The target is thiamine biosynthesis protein S from Chrysochromulina, or one domain of it: MQKQLKILKINGFKCFFQEPFSVLELTNYMGFNKNVIVVDYNGYILEVTSWPKTFLKHNDCLEILSMAGGG

The starting antibody Fv, numbered sequentially along each chain, is: VH: EVQLVESGGGLVQPGGSLRLSCAASGFTFRVYFMHWVRQAPGKGLEWVAYIKLSSGYPSYADSVKGRFTISADTSKNTAYLQMNSLRAEDTAVYYCARDALLRDGDVYYLNLGFLAYWGQGTLVTVSS VL: DIQMTQSPSSLSASVGDRVTITCRASQSIDNLLAWYQQKPGKAPKLLIYSTSNLQSGVPSRFSGSRSGTDFTLTISSLQPEDFATYYCQQAYSTPYTFGQGTKVEIK

This is the structural model for those sequences.
């Protein structure tokens, strides 16, 4: 059974992955503070309640925007 | 810093059971996959199992399916390997290891089975 | 399962030598191959991930390459701390499998 290597873009950077990730799992994995970010999923703002149920697909584009100022 | 510390190794008779622990610190535990990899004395490396810590979903090598169970207690930041029906060929140093988000320039590698962090290992000896 | 055939099983070399270790996958694994270094009594250490990318802190004398299903680890000028056993590992599918290892010894 052949797995497919998948590609997505996060803030313009190419990301390789194989196993399905939800948007919630991805934000956790990358270490974002969920309370201070906005996720643009393929051109649409994705509500936080949808993050656990939205699974990344090949060629998806995410823009992750911080609502908090610098440190 | 990321730290993984295995414990629970020892001498056990064939057919016996043993539970290994992997205590983790220095990172957000639930975010990653935790792996067990073993190495028989004088031999190479053999992947044993992983657990997706966010969901508890496990995967096993064929050599241990039905005998070993990987689990985790996220409240204790600890993964476990329950080993039952032990055989002489299970004699090995058992390492826990964690994946990493890896980056090379503008490219990220997400959860692709590359084992960036390893514990010190714990020895399991199965002998009569 | 994907078999990883590593060669040679051992080699002897002098400080300053160029060392090449090969690993062949039994099927296509894309670029999903890692190289590890292991010294006696120590855990393996990730050197290279995804064929050619150096892990943080790994000296630039280490490099990796691929031709089809053949993968190569090269040490351009062997140093005293490089005497160790090297393993390849495919990360394409479970069970993740390792090559048999290549022991690099002082000549």
């Amino acid at each position: 059974m052949q797995k497919q290597l998948k590609i997505l873009k996060i803030n313009g950077f190419k990301c390789f992955f194989q196993e399905p990730f939800s948007v919630l799992e991805l934000t956790n994995y990358m270490g974002f503070n969920k309370n201070v970010i906005v996720v643009d999923y393929n051109g649409y703002i994705l509500e936080v309640t949808s993050w656990p149920k939205t699974f990344l697909k090949h060629n998806d584009c995410l823009e992750i925007l911080s609502m908090a100022g610098g440190g | 810093e990321v730290q993984l510390v295995e414990s629970g190794g020892g001498l056990v008779q064939p057919g016996g059971s043993l539970r290994l622990s992997c205590a983790a610190s220095g990172f957000t535990f639930r975010v990653y996959f935790m792996h067990w990899v073993r190495q028989a004395p004088g031999k190479g490396l053999e992947w044993v199992a992983y657990i997706k810590l966010s969901s508890g979903y496990p995967s096993y090598a064929d050599s241990v399916k039905g005998r070993f169970t990987i689990s985790a207690d996220t409240s204790k930041n600890t993964a476990y390997l329950q080993m039952n029906s032990l055989r002489a060929e299970d004699t090995a140093v058992y390492y826990c290891a964690r994946d990493a988000l890896l980056r090379d320039g503008d490219v990220y590698y997400l959860n692709l089975g590359f084992l960036a962090y390893w514990g010190q290992g714990t020895l399991v000896t199965v002998s009569s | 399962d994907i078999q990883m055939t590593q060669s040679p099983s051992s080699l002897s070399a002098s400080v300053g030598d160029r060392v090449t270790i090969t690993c062949r996958a039994s099927q296509s694994i894309d670029n999903l191959l890692a190289w590890y270094q292991q010294k006696p009594g120590k855990a393996p250490k990730l050197l290279i991930y995804s064929t050619s990318n150096l892990q943080s802190g790994v000296p630039s004398r280490f490099s990796g390459s691929r031709s089809g299903t053949d993968f190569t680890l090269t040490i351009s000028s062997l140093q005293p701390e490089d005497f160790a056993t090297y393993y390849c590992q495919q990360a394409y599918s479970t069970p993740y499998t390792f090559g048999q290892g290549t022991k690099v010894e002082i000549k």

All structures and binding effects here are model predictions, and experiments might show otherwise.

## Mutant 1

The heavy chain takes Y to A at position 32, L to F at 101 and Y to F at 108. Heavy Y32 touches target Y29, L101 touches Y29 and M30, and Y108 touches F13, C15 and M30. What is the effect on binding?

Predicted binding suffers, so the starting design remains the template, the best design so far. Heavy A32 loses contact, F108 loses target M30, and hydrogen bonds to target Y29 from heavy 99, 100, 101 and 111 disappear. That loosened grip probably explains the decline.

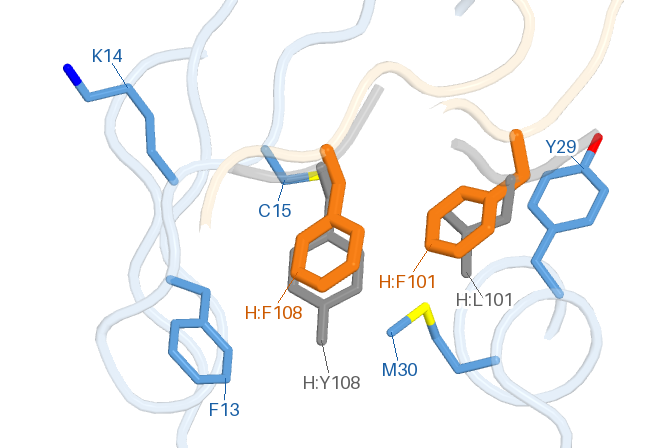
Heavy Y to F at 108 and L to F at 101 near target F13, C15, Y29 and M30, with old side chains gray, new ones orange and target residues blue. Throughout, dashed lines are the polar contacts of just the one model drawn; the description keeps to bonds found in a majority of the models.

## Mutant 2

Imagine L to Y at heavy position 101, with Y to R at light 92 and S to P at light 93. Heavy L101 touches target Y29 and M30, light Y92 hydrogen-bonds to target Q2, K3 and Q18, and light S93 has no stable partner. How does affinity compare?

Predicted affinity is far lower than the template's. No reliable complex emerges, so the cause stays uncertain, though proline may distort the light-chain loop.

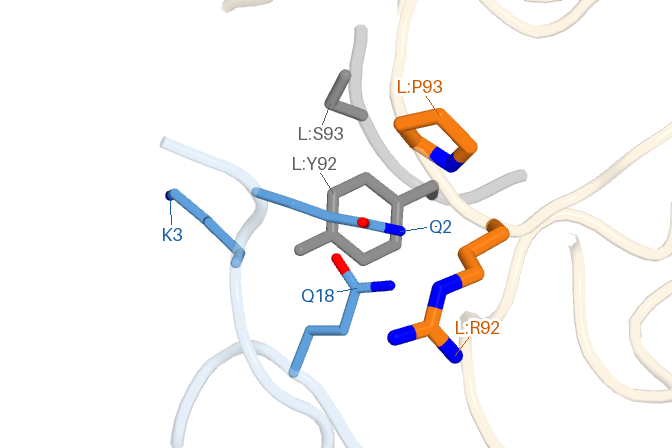
Light Y to R at 92 and S to P at 93 near target Q2, K3 and Q18.

## Mutant 3

This mutant combines R to S at heavy position 103, D to E at heavy 106 and Y to W at light 92. Heavy R103 makes no lasting contact, heavy D106 meets target F13 and K14, and light Y92 meets target Q2, K3 and Q18. Is it worth making for tighter binding?

No, it is predicted to bind worse. Its placement is too uncertain to show which mutation is responsible.

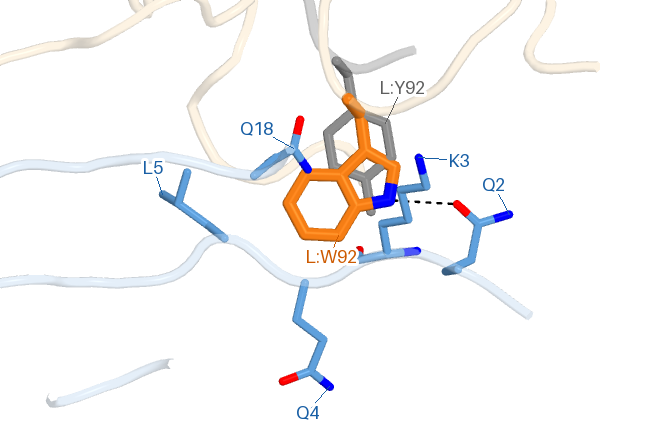
Light Y to W at 92 near target Q2, K3 and Q18.

## Mutant 4

Take L to M at heavy position 101, which rests against target Y29 and M30, and S to Q at light 28, which grazes target Q2. Is binding unaffected?

No, predicted binding drops, with no dependable structure to explain why. Three replacements of heavy L101 have now accompanied losses, suggesting that leucine fits best, although none is tested alone.

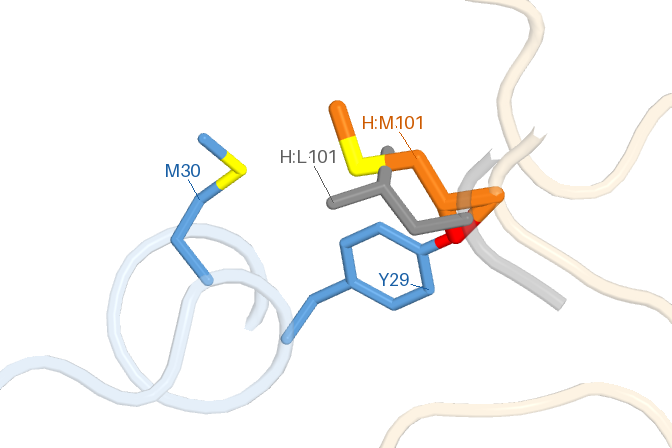
Heavy L to M at 101 near target Y29 and M30.

## Mutant 5

Consider N to G at heavy position 111, Y to Q at light 92 and S to V at light 93. Heavy N111 lies against target F21 and Y29, light Y92 bonds to target Q2, K3 and Q18, and light S93 lacks a regular contact. What would you expect?

Expect stronger binding; this mutant becomes the template. Heavy G111 keeps the backbone hydrogen bond to target Y29. Light Q92 only brushes the target, but light V93 settles against target Q2 and K3, while heavy F33 and Y50 gain target F21 and E19 respectively. Smaller side chains at 111 and 92 may let the antibody seat itself better.

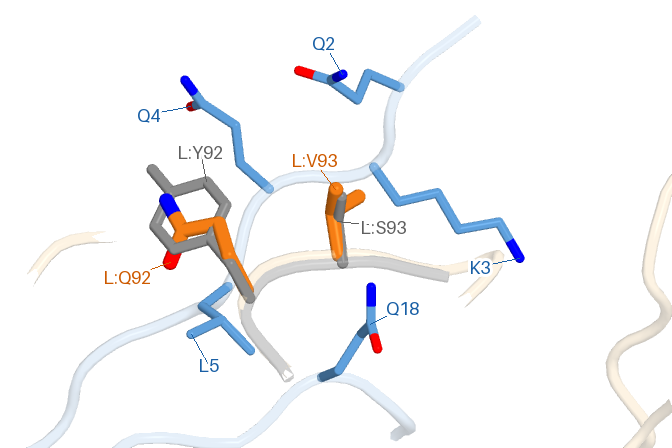
Light Y to Q at 92 and S to V at 93 near target Q2, K3, L5 and Q18, with the old binder overlaid on the new pose.

## Mutant 6

The mutations are F to Y at heavy position 33, D to P at heavy 99 and Q to Y at light 92. Heavy F33 touches target E19 and F21, heavy D99 hydrogen-bonds to target Y29, and light Q92 skims target K3, L5 and Q18. How does binding respond?

Predicted binding suffers badly, and no clear pose emerges. Proline's side chain cannot accept a hydrogen bond, which may contribute.

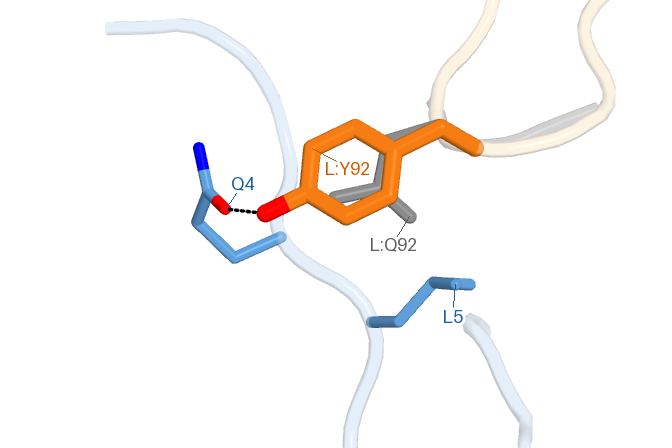
Light Q to Y at 92 near target Q4 and L5.

## Mutant 7

Picture D to N at heavy position 99, Y to R at heavy 108 and L to W at light 32. The old residues contact target Y29, the target strand around C15, and target L5, respectively. Where does affinity stand against the template?

It is predicted to be far lower. The structure is unreliable, and any of the three could be responsible: lost negative charge, new positive charge or added bulk.

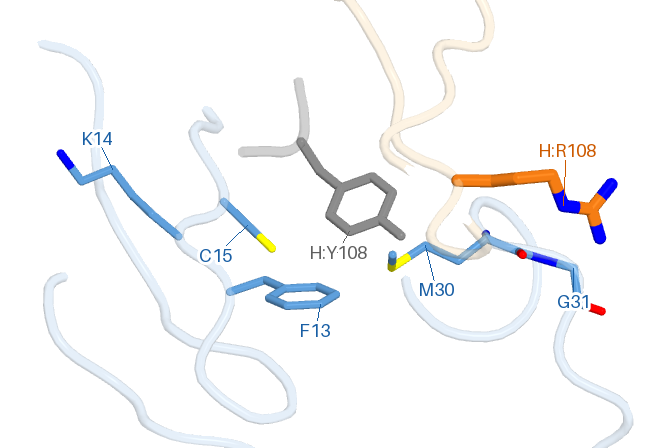
Heavy Y to R at 108 near target F13, C15 and M30, overlaid on the template's pose.

## Mutant 8

The heavy chain takes S to T at position 55, V to Y at 107 and G to R at 111. Heavy S55 grazes target E25, V107 touches target F16, and G111's backbone bonds to target Y29. Is this a candidate for tighter binding?

No, modelled binding is much worse. Arginine may not fit where glycine sits, but without a trustworthy pose that is conjecture.

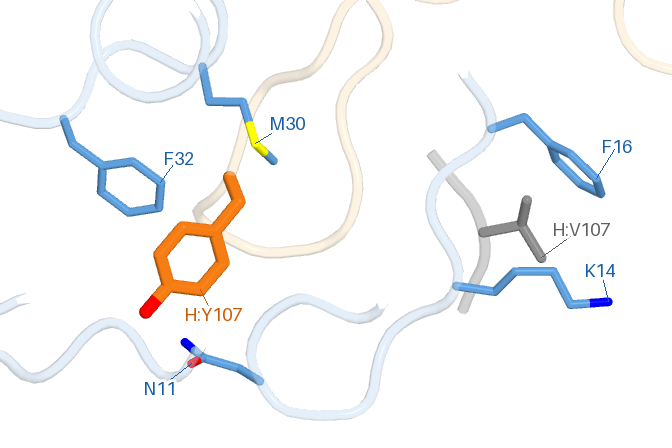
Heavy V to Y at 107 near target K14 and F16, overlaid on the template's pose.

## Mutant 9

Heavy D99 hydrogen-bonds to target Y29. Is it true that D to N at position 99, alone, leaves binding unaffected?

No, predicted binding drops sharply, and the complex is poorly defined. Asparagine is similar in size but neutral, so the charged carboxylate probably matters, perhaps as a stronger acceptor for the tyrosine hydroxyl. Losing it could also account for mutants 6 and 7.

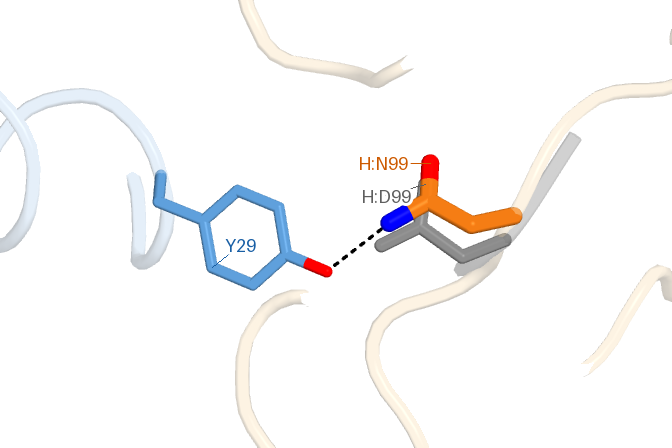
Heavy D to N at 99 near target Y29.

## Mutant 10

Heavy V107 leans on target F16. What should follow from V to T at position 107?

Expect roughly unchanged binding, so the template stays. Threonine keeps the contact, probably because it shares valine's branched shape, and its hydroxyl seems tolerated.

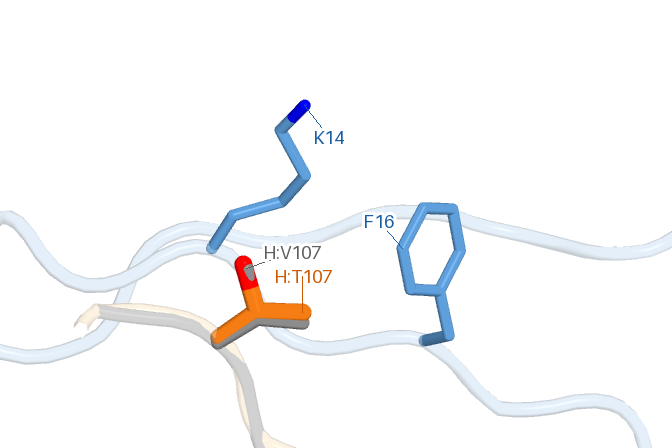
Heavy V to T at 107 near target K14 and F16.

## Mutant 11

Apply D to S at heavy position 106, V to I at heavy 107 and V to S at light 93. The old residues touch target F13 and K14, F16, and Q2 and K3, respectively. What happens to binding?

Predicted binding is essentially unaltered, and the template stays. Heavy S106 and I107 preserve their contacts, while light S93 keeps only target Q2. Position 106 bonds to target K14 through its backbone, which may explain why its charge seems dispensable.

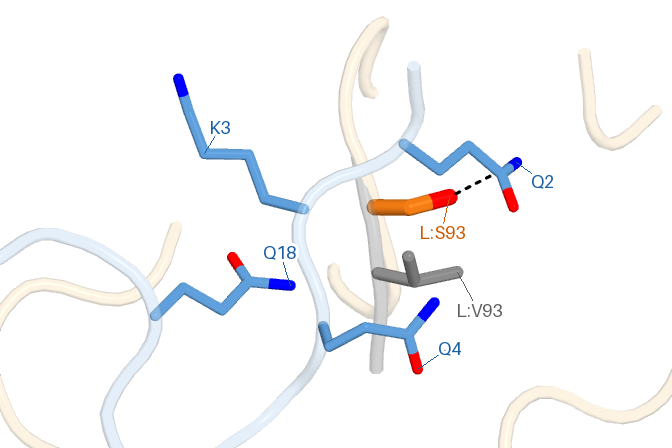
Light V to S at 93 near target Q2 and K3.

## Mutant 12

Suppose the heavy chain differs only by Y to F at position 109 and L to V at 112. Heavy Y109 touches target F16, and heavy L112 touches target L5 and F17. How does affinity compare?

Predicted affinity is higher, making this the template. Heavy F109 keeps target F16, and heavy V112 meets target L5 and F16. Light L32 gains target F16, light V93 gains target Q4, and light Q92 pairs backbones with target L5, although heavy F33 and Y50 release target E19. Trimming these side chains may let the light chain approach more closely.

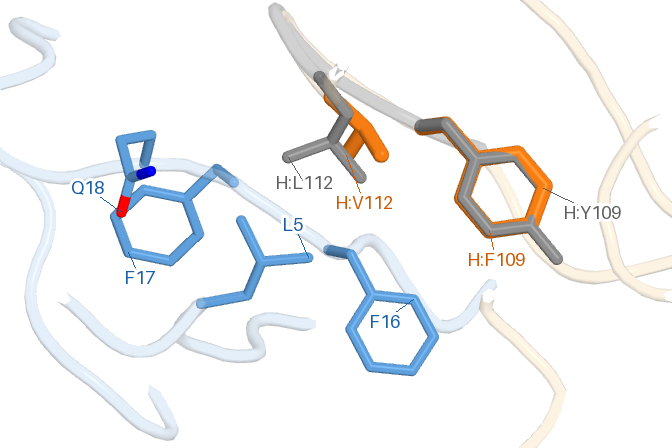
Heavy L to V at 112 and Y to F at 109 near target L5, F16 and F17.

## Mutant 13

Heavy L110 nestles among target C15, F17, F21, L26, Y29 and M30. Is L to E at position 110 worth synthesizing?

No, it is predicted to bind far worse, with no convincing pose. Burying a carboxylate in this hydrophobic pocket would probably strip away its water without compensation.

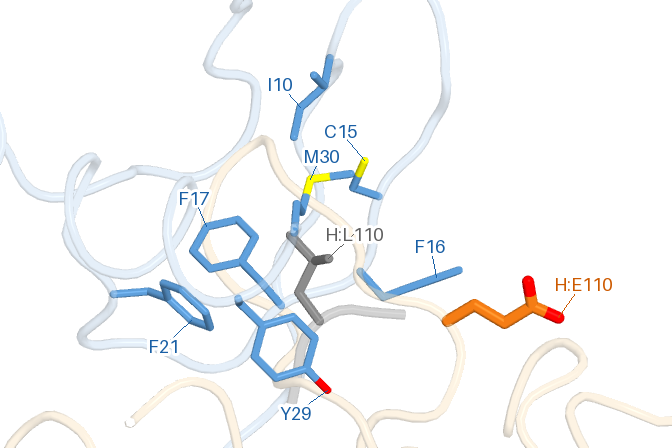
Heavy L to E at 110 near target C15, F17, F21, Y29 and M30, overlaid on the template's pose.

## Mutant 14

Take K to R at heavy position 52, S to I at heavy 54 and Y to F at light 96. Target E25 forms a salt bridge with heavy K52 and a hydrogen bond with heavy S54, while light Y96 hydrogen-bonds to target Q18. Does binding stay the same?

No, computed binding falls steeply. The new contacts are uncertain, but isoleucine and phenylalanine both lack the hydroxyls that likely served these polar partners.

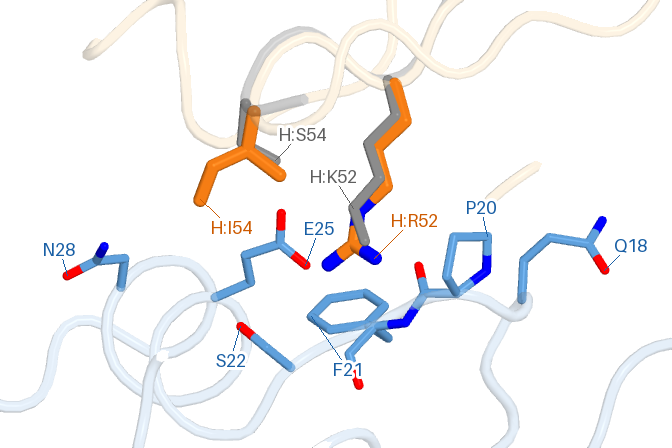
Heavy K to R at 52 and S to I at 54 near target P20, F21 and E25, overlaid on the template's pose.

## Mutant 15

Consider D to G at heavy position 106, D to N at light 30 and L to N at light 32. Heavy D106 meets target F13 and K14, light D30 brushes target K14 and F16, and light L32 touches target L5 and F16. What do you expect?

Expect much weaker binding. No firm pose emerges, but glycine may loosen the heavy loop, and asparagine may suit the nonpolar patch poorly.

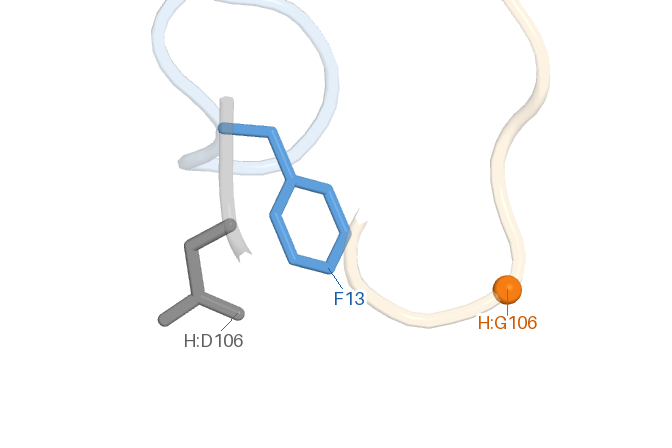
Heavy D to G at 106 near target F13, overlaid on the template's pose.

## Mutant 16

Light L32 sits against target L5 and F16. What effect does L to I at position 32 have?

Predicted binding improves, and this becomes the template. Isoleucine keeps both contacts, while light D1 gains a hydrogen bond to target Q2 and light Q92 reaches target Q4. Different branching may subtly reposition the light chain while keeping the patch hydrophobic.

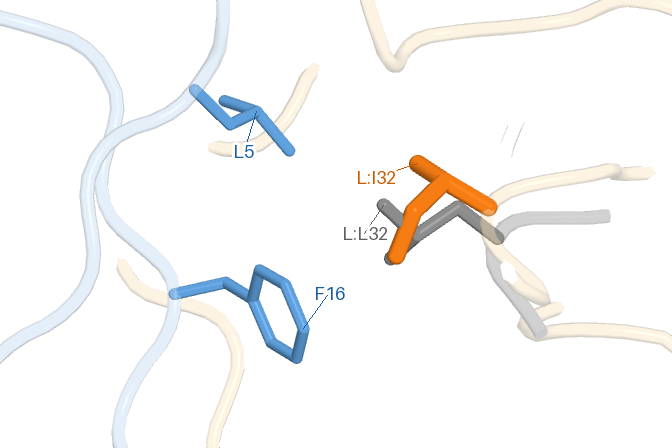
Light L to I at 32 near target L5 and F16.

## Mutant 17

Imagine K to R at heavy position 52, F to V at heavy 109 and Y to R at light 96. Heavy K52 engages target P20, F21 and E25, heavy F109 touches target F16, and light Y96 bonds to target Q18. How does affinity compare?

Predicted affinity is far lower, and the pose is unresolved. As in mutant 14, heavy K52 and light Y96 are both replaced, so either may be important.

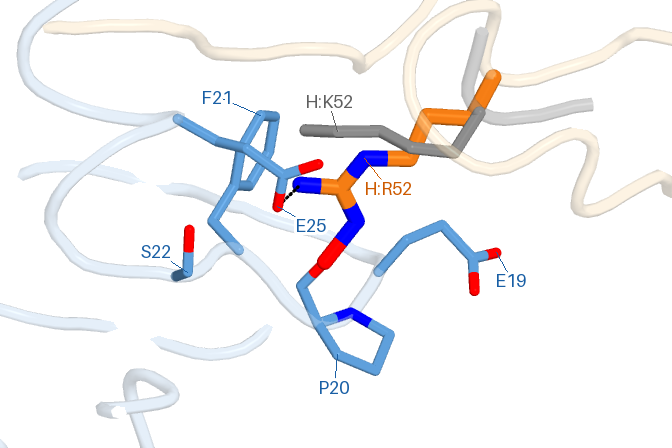
Heavy K to R at 52 near target P20, F21 and E25.

## Mutant 18

The heavy chain takes F to L at position 33 and Y to N at 108. Heavy F33 touches target Q18 and F21, and heavy Y108 covers target F13 and C15. Is this one worth making?

No, modelled binding is far worse. Heavy L33 loses target F21, and heavy N108 bonds to the target backbone but no longer covers F13 or C15. Heavy K52 and S54 also lose packing against target E25, and heavy Y57 its bond to target K3. The missing aromatic surfaces are the likely cause.

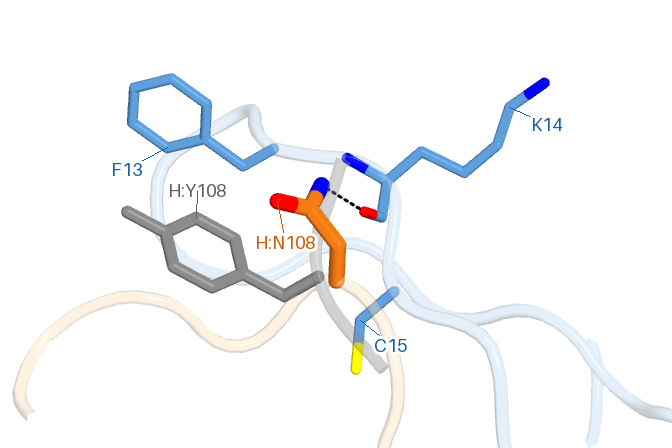
Heavy Y to N at 108 near target F13, K14 and C15.

## The resulting design

Mutant 16 is the overall best, with predicted binding far better than the start. It carries heavy F109, G111 and V112, and light I32, Q92 and V93.

Its sequence is: VH: EVQLVESGGGLVQPGGSLRLSCAASGFTFRVYFMHWVRQAPGKGLEWVAYIKLSSGYPSYADSVKGRFTISADTSKNTAYLQMNSLRAEDTAVYYCARDALLRDGDVYFLGVGFLAYWGQGTLVTVSS VL: DIQMTQSPSSLSASVGDRVTITCRASQSIDNILAWYQQKPGKAPKLLIYSTSNLQSGVPSRFSGSRSGTDFTLTISSLQPEDFATYYCQQAQVTPYTFGQGTKVEIK

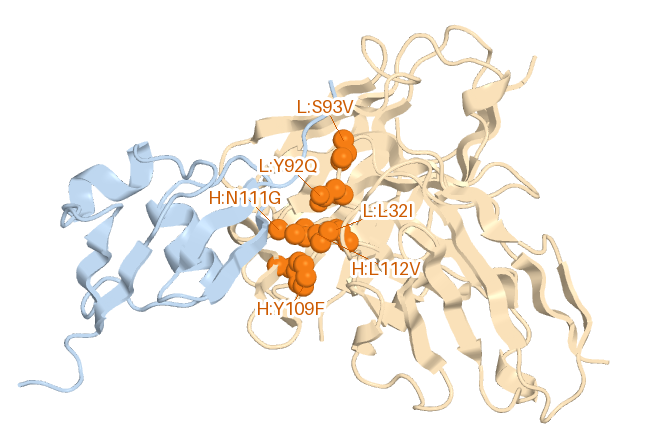
The whole final complex, with the target pale blue, the binder pale orange and side chains that differ from the start as orange spheres.

The predictions favor a heavy CDR3 loop that pairs backbones with target K14, F16 and Q18, places hydrophobic L110 among target C15, F17, F21, Y29 and M30, and offers D99's carboxylate to target Y29. Combined mutations suggest, less firmly, keeping aromatic heavy F33 and Y108, aliphatic heavy L101, heavy K52 and S54 for target E25, and light Y96 for target Q18.

Around target L5 and F16, they favor nonpolar side chains: light I32, and heavy F109 with V112. Heavy G111 is favored together with light Q92 and V93, while heavy 106 and 107 tolerate modest changes. They disfavor putting a negative charge at heavy 110, neutralizing heavy 99, and combinations that strip aromatic packing or the polar partners of target E25 and Q18.